Mutating a nanobody against an AIG2-like protein

The target was a gamma-glutamylcyclotransferase AIG2-like domain-containing protein from Alphaproteobacteria.

Target sequence: MTGQGPEHRLATYGTLSPGESNFAQLADLQGTWSRGTVRGHRLPSGTGPAEGYPVFRADPSGPEVPVHLLYSPDLPTHWPRLDAFEGEGYRRAVIEVQTPDGPVLANIYLAA

Starting nanobody, numbered sequentially along the chain: EVQLVESGGGLVQAGGSLRLSCVASGITVSDSILAWYRQPPGNERDWVATIGPKATQYADSVKGRFTVSRDNAKNTLYLQMNSLEPEDTATYYCWDYKNRIWGQGTLVTVSS

Computed backbone of the complex, before any changes:
């Protein structure tokens, strides 16, 4: 698992997370789930296309926000589908995620 | 305007070493998430390594042989390549995830 880049990791904080309403988008991907934190602000609702859904705004000097972290070798072939599912209210970016085993780099869906 | 300029490529014998540089302008390397990619002749770009403010990750194929680092005073990202193999022959690119900017690349040729 070590040595795989951020294209194999997704941090989630909203409806894509395990136990949440849209987890089906990720449930069949092979891999492992763990926990971590990211710095920034989780807002309970975005605007426009993201209205009513949580969004995240990264801020390296902001508070730590808990996330679920998926490692999956399947993710690279699914990014176009996941990007289309999230839509124009979100943009995908790379962020540092703090984990008990140290920081890693992962994709995350941010407020657009 | 963000620019990334790679240099240091050339012809090297198998088993040799080479250090590539990526000089950045318009961003601060110490605060950025940057990557090295490579494109072997006739193939797609492959991920090599990613470095963030605290995290560093490597592809399995280069782990233990390549080291990414930065010099903050020179705003430069480095790729130290040791124990080079002919399969490492490629054009090497640096990449800025935030601004989605590639450098122009530097060719590394490893002869047997």
């Amino acid at each position: 698992m070590t040595g795989q880049g951020p294209e194999h990791r997704l941090a989630t904080y909203g409806t894509l997370s395990p136990g949440e309403s849209n987890f089906a988008q990720l449930a069949d991907l092979q891999g492992t789930w763990s926990r971590g934190t990211v710095r920034g602000h989780r807002l309970p609702s975005g605007t426009g296309p993201a209205e009513g859904y949580p969004v995240f705004r990264a801020d390296p000097s902001g508070p730590e926000v808990p996330v679920h972290l998926l490692y999956s070798p399947d993710l690279p072939t699914h990014w176009p589908r996941l990007d289309a599912f999230e839509g124009e209210g979100y943009r995908r970016a790379v962020i540092e995620v703090q984990t008990p085993d140290g920081p890693v780099l992962a994709n995350i869906y941010l407020a657009a | 305007e963000v620019q990334l300029v790679e240099s240091g490529g050339g012809l090297v014998q198998a088993g040799g070493s080479l250090r590539l540089s990526c000089v950045a302008s318009g961003i601060t390397v110490s605060d950025s998430i940057l990557a090295w990619y490579r494109q072997p002749p006739g193939n797609e770009r492959d991920w090599v390594a990613t470095i963030g403010p605290k995290a560093t990750q490597y592809a399995d194929s280069v782990k233990g042989r390549f080291t990414v680092s930065r010099d903050n005073a020179k705003n430069t990202l480095y790729l130290q390549m040791n124990s080079l193999e002919p399969e490492d022959t490629a054009t090497y690119y640096c990449w800025d995830y935030k601004n989605r900017i590639w450098g122009q690349g530097t060719l590394v040729t490893v002869s047997s």

All structures and binding outcomes here were predicted by computer modelling, and none was measured in an assay.

The first round tested K98N in the binder's CDR3, and its predicted effect on binding was positive. K98 had made no consistent contact with the target, whereas N98 hydrogen-bonded to the backbone of target V94, a strand residue. A short amide probably met that backbone more readily than a long, flexible lysine. The K98N design became the baseline.

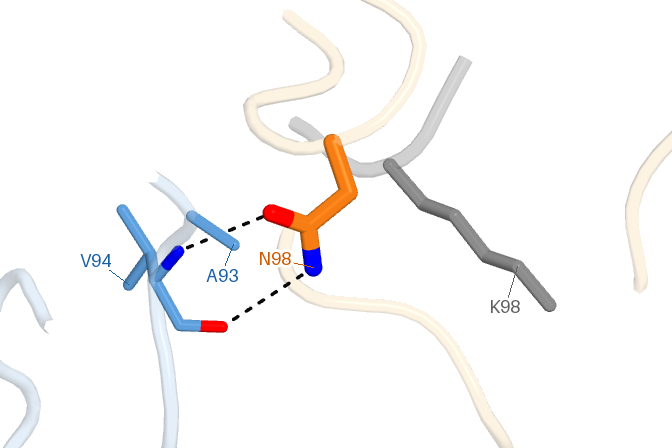
K98N near target A93 and V94, with the old side chain in gray, the new one in orange and target residues in blue. Here and below, any dashes link polar atoms that lie close in one sampled model; the discussion ignores those that don't recur across predictions.

Introduced into the binder's CDR1, I33V was a predicted setback for binding. I33 had rested against target V94, I95 and L105, a hydrophobic patch. Valine is one carbon smaller and may have covered it less well, but the variant could not be placed reliably on the target, so its contacts were unknown. I33 stayed.

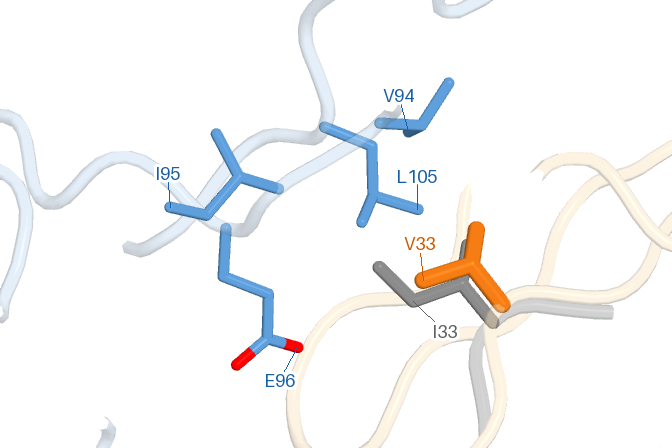
I33V beside target V94, I95, E96 and L105.

Judged against the baseline, Q57V in CDR2 conferred greatly diminished predicted binding. Q57 had lain against target L105 and hydrogen-bonded to its backbone. The variant gave no trustworthy bound structure, though a plausible cause was that valine's short, nonpolar side chain cannot form such a bond. The mutation was dropped.

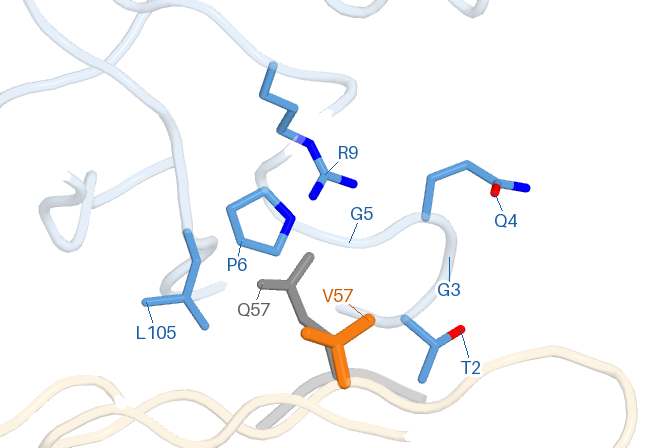
Q57V with target Q4, P6, R9 and L105 among the surrounding residues.

With N98G in CDR3, the binder's modelled engagement with the target faded. Glycine gave up the hydrogen bond to the backbone of target V94 and offered no lasting contact in return. This suggested that the earlier gain had come from adding asparagine, beyond simply removing lysine. N98 was kept.

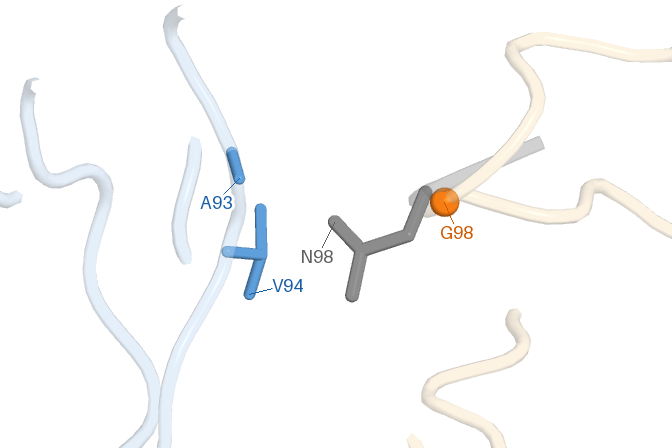
N98G beside target A93 and V94.

The G52L variant, set against the baseline, was predicted to be a far weaker binder. G52 in CDR2 had only grazed target E96 and L105, and with leucine no dependable binding arrangement emerged. Leucine may have needed more room than the site offered, or disfavored a backbone shape open to glycine. G52 remained.

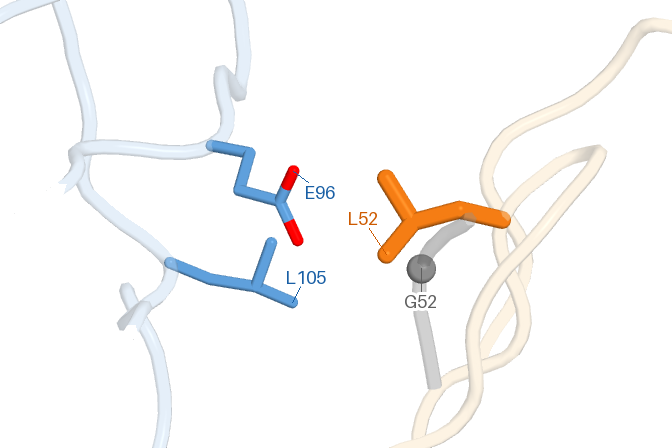
G52L beside target E96 and L105.

As far as predicted binding went, R100K in CDR3 was neutral. Binder R100 had hydrogen-bonded to the backbone of target R92 while bringing the positive charges close together. K100 made only slight contact with that residue, so the lost bond and the eased repulsion may have cancelled out. The baseline kept R100.

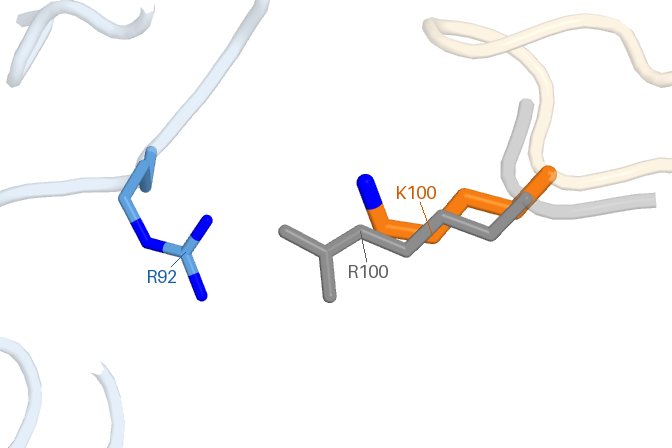
R100K beside target R92.

The computed effect of Q57E in CDR2 on binding was strongly positive. Glutamine's packing and hydrogen bond at target L105 gave way to a salt bridge between binder E57 and target R9. Glutamate has nearly the same reach as glutamine but carries a negative charge, which likely explained its advantage near an arginine. The baseline became Q57E/K98N.

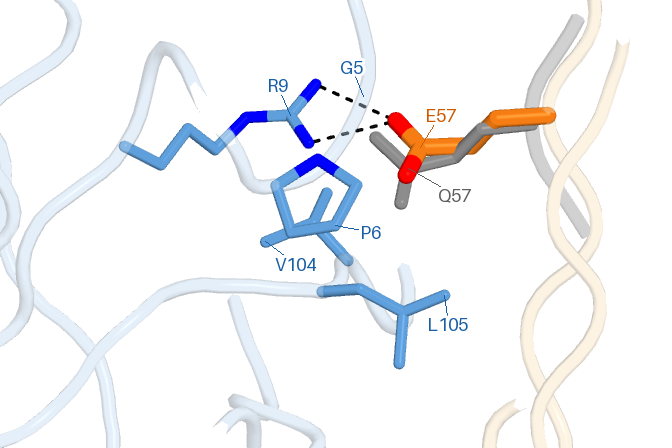
Q57E near target P6, R9, V104 and L105.

Introduced into this updated binder, G52L was a large setback for predicted binding. Glycine had still been brushing target E96 and L105, and the leucine variant again could not be positioned with confidence. The new salt bridge apparently could not compensate, and the baseline stood.

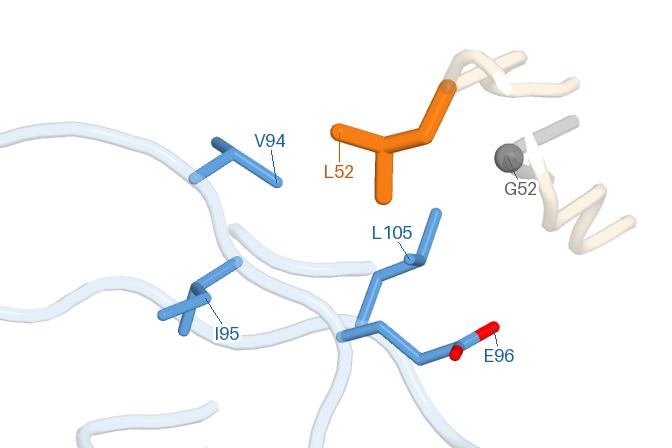
G52L near target V94, I95, E96 and L105.

Judged against the baseline, T50A in CDR2 conferred improved predicted binding. T50 had packed against target P6 and L105, which alanine scarcely reached. Elsewhere, binder E57 gained a hydrogen bond to the backbone of target L105. Trimming one side chain may thus have let a neighbor settle into a better position. The baseline became T50A/Q57E/K98N.

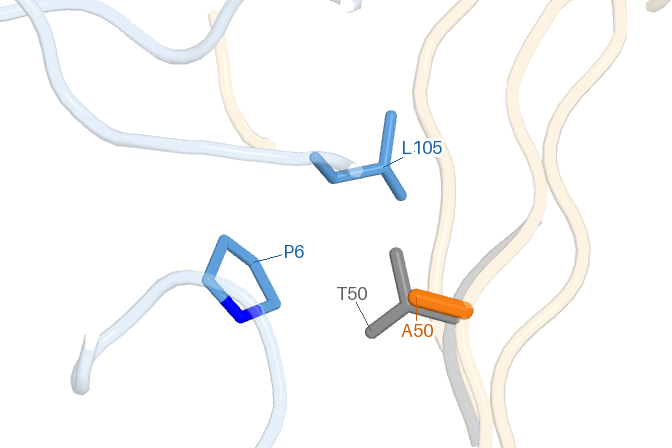
T50A beside target P6 and L105.

When G52L was tried on that baseline, modelled engagement fell sharply. This time the contacts could be read: L52 lay against target L105, and binder D60 gained packing and hydrogen bonds with target Q4. However, binder I33 lost target I95, while binder P53 lost its packing and K54 its backbone hydrogen bond at target E96. The leucine seemed to shift the binder along the site, costing more than the new contacts repaid. It was not kept.

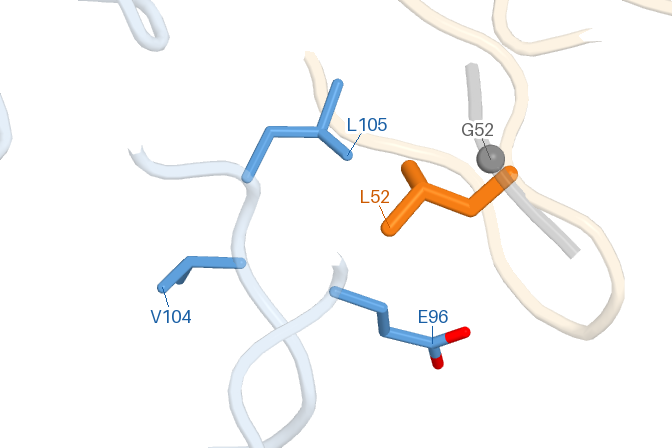
G52L near target E96, V104 and L105.

The P53D variant, altered in CDR2, was predicted to bind about as well as the baseline. Proline had leaned on target E96. Aspartate made a backbone hydrogen bond to that residue but also put a negative charge beside it, and the two effects plausibly offset each other. P53 stayed.

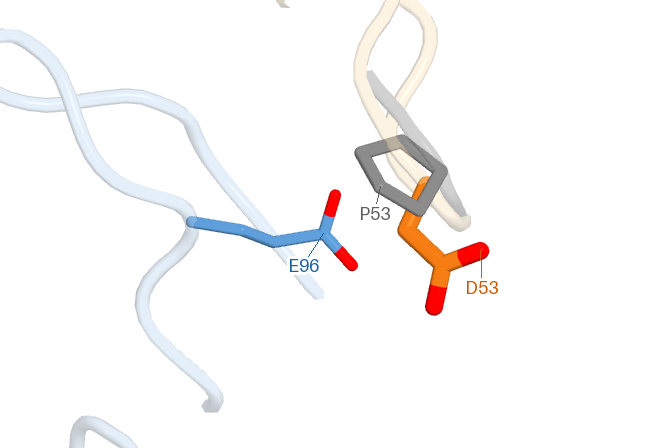
P53D beside target E96.

As far as predicted binding went, A50I in CDR2 was highly detrimental. Isoleucine packed against target P6 and L105, where alanine had made only light contact, but the binder's framework residue W47 lost its own contact with target P6. With alanine ahead of threonine and far ahead of isoleucine, the likely lesson was that bulk here interfered with neighboring contacts. A50 was retained.

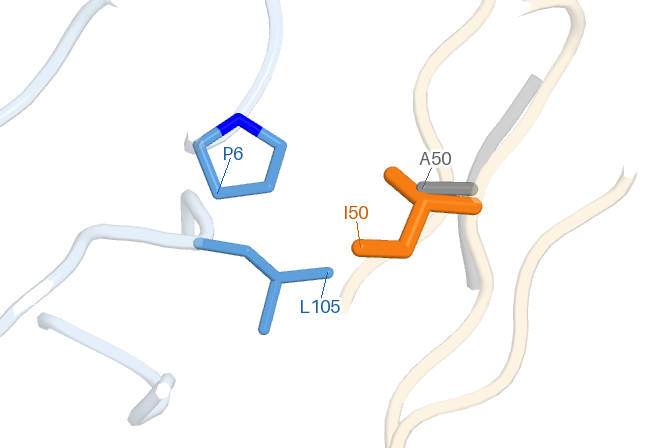
A50I beside target P6 and L105.

The predicted effect of Y97H in CDR3 on binding was negative. Both tyrosine and histidine sat against target P6 and V94, so the contacts alone did not explain the decline. The smaller, more polar ring may have covered these nonpolar residues less fully. Y97 stayed.

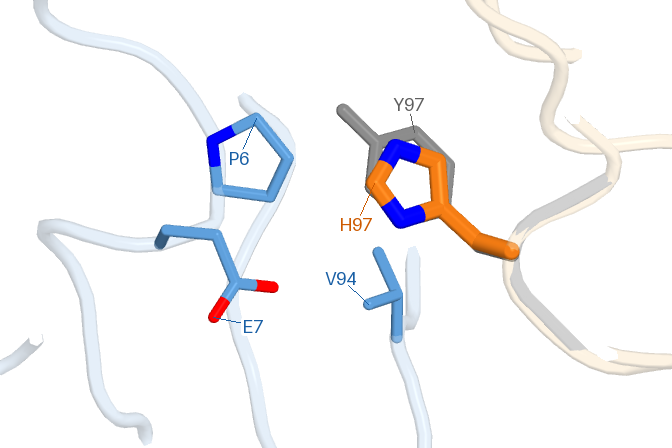
Y97H near target P6, E7 and V94.

Introduced at the same binder position, Y97T was a setback for computed binding. Threonine kept the contact with target V94 but lost target P6, presumably because it was too short to span both as tyrosine had. The baseline was unchanged.

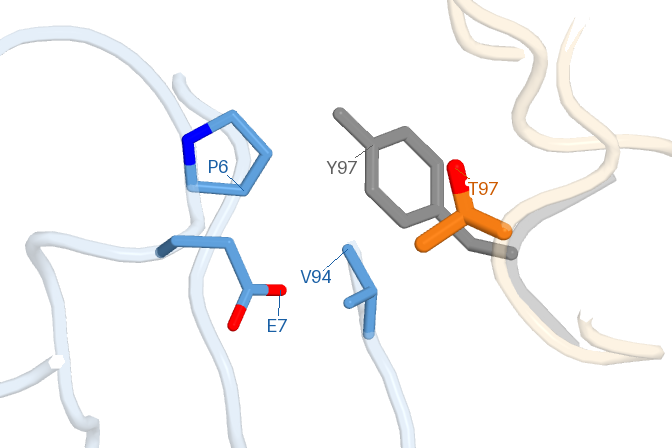
Y97T near target P6, E7 and V94.

Judged against the baseline, Y97A conferred greatly diminished predicted binding and was discarded. Alanine also held target V94 and lost target P6. It had the same partner as threonine yet fared worse, which suggested that the amount of surface supplied by this position mattered.

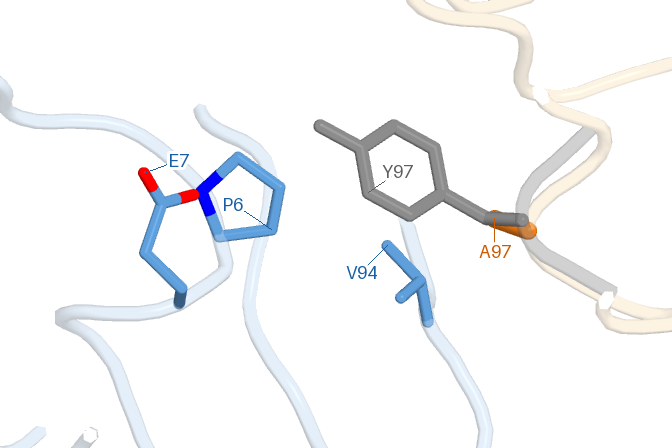
Y97A near target P6, E7 and V94.

With A55K in CDR2, expected engagement with the target faded markedly. A55 had nestled among target E96, P103, V104 and L105. Lysine preserved the backbone hydrogen bond to target E96 but packed only against target P103, and new packing between binder E57 and target L105 did not make up the loss. The niche was probably too tight for a long, charged side chain. A55 remained.

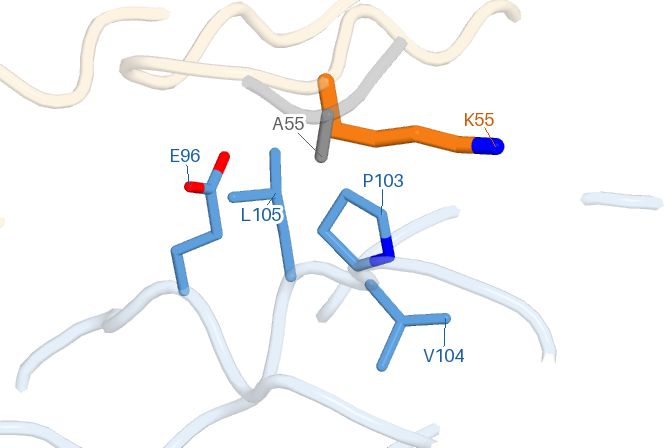
A55K among target E96, P103, V104 and L105.

The I33V variant, set against the current baseline, was a weaker binder in the prediction. Unlike the earlier attempt, this round gave interpretable contacts: valine still met target V94 and L105 but no longer reached target I95. That supported the idea that isoleucine's extra carbon helped CDR1 cover the patch. I33 was kept.

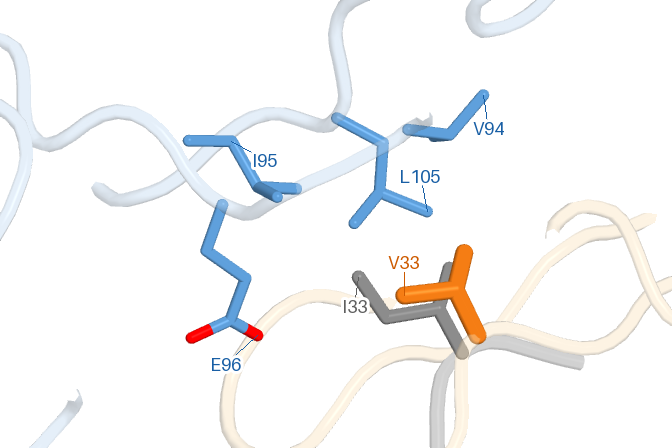
I33V near target V94, I95, E96 and L105.

As far as modelled binding went, K54N in CDR2 was neutral. Both side chains contacted target P103, and the backbone hydrogen bond to target E96 persisted. Asparagine exchanged lysine's packing against that glutamate for a further hydrogen bond to it, apparently an even trade. The baseline kept K54.

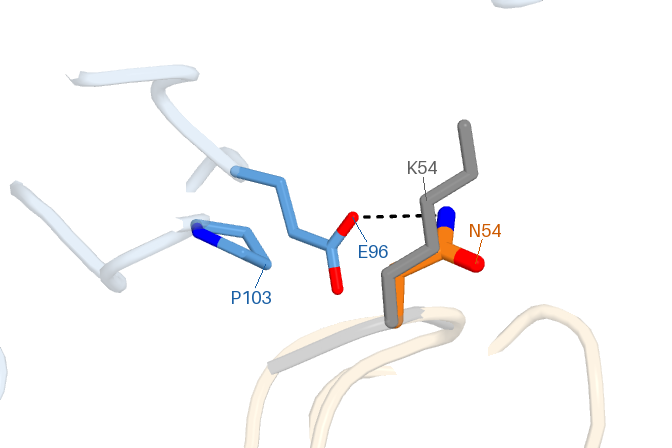
K54N beside target E96 and P103.

The best design overall was T50A/Q57E/K98N. It was predicted to bind far better than the starting nanobody, and its interface was modelled with confidence.

Final sequence: EVQLVESGGGLVQAGGSLRLSCVASGITVSDSILAWYRQPPGNERDWVAAIGPKATEYADSVKGRFTVSRDNAKNTLYLQMNSLEPEDTATYYCWDYNNRIWGQGTLVTVSS

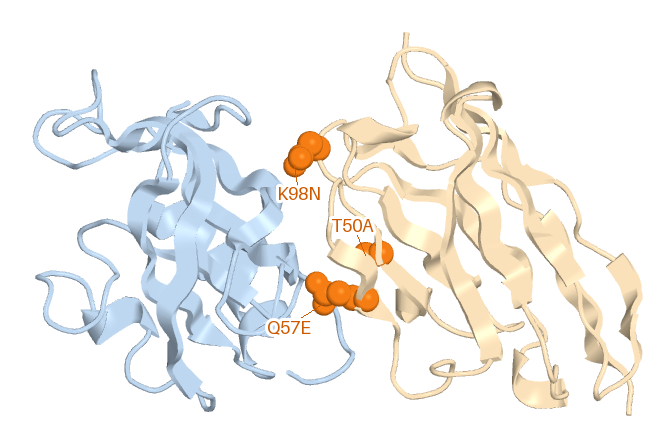
The whole final complex, with the target in pale blue, the binder in pale orange and the T50A/Q57E/K98N side chains as orange spheres.

The predictions favored a binder that covered the nonpolar surface around target P6, V94, I95 and L105 and added well-placed polar contacts. Coverage came from isoleucine at binder position 33, a large aromatic tyrosine at 97, and binder W47, which lay along target Q4, G5 and P6 and was never varied. The preferred polar residues were glutamate at binder position 57, pairing with target R9 and the backbone of target L105, and asparagine at 98, bonding to the backbone of target V94.

The predictions also favored small side chains in the binder's CDR2, namely A50, G52 and A55, with backbone hydrogen bonds from positions 54 and 55 to target E96. Binder positions 53, 54 and 100 each tolerated the one substitution tried, without benefit. The changes to avoid, by these predictions, were added bulk at 50, 52 or 55, smaller side chains at 33 or 97, and loss of the polar group at 57 or 98.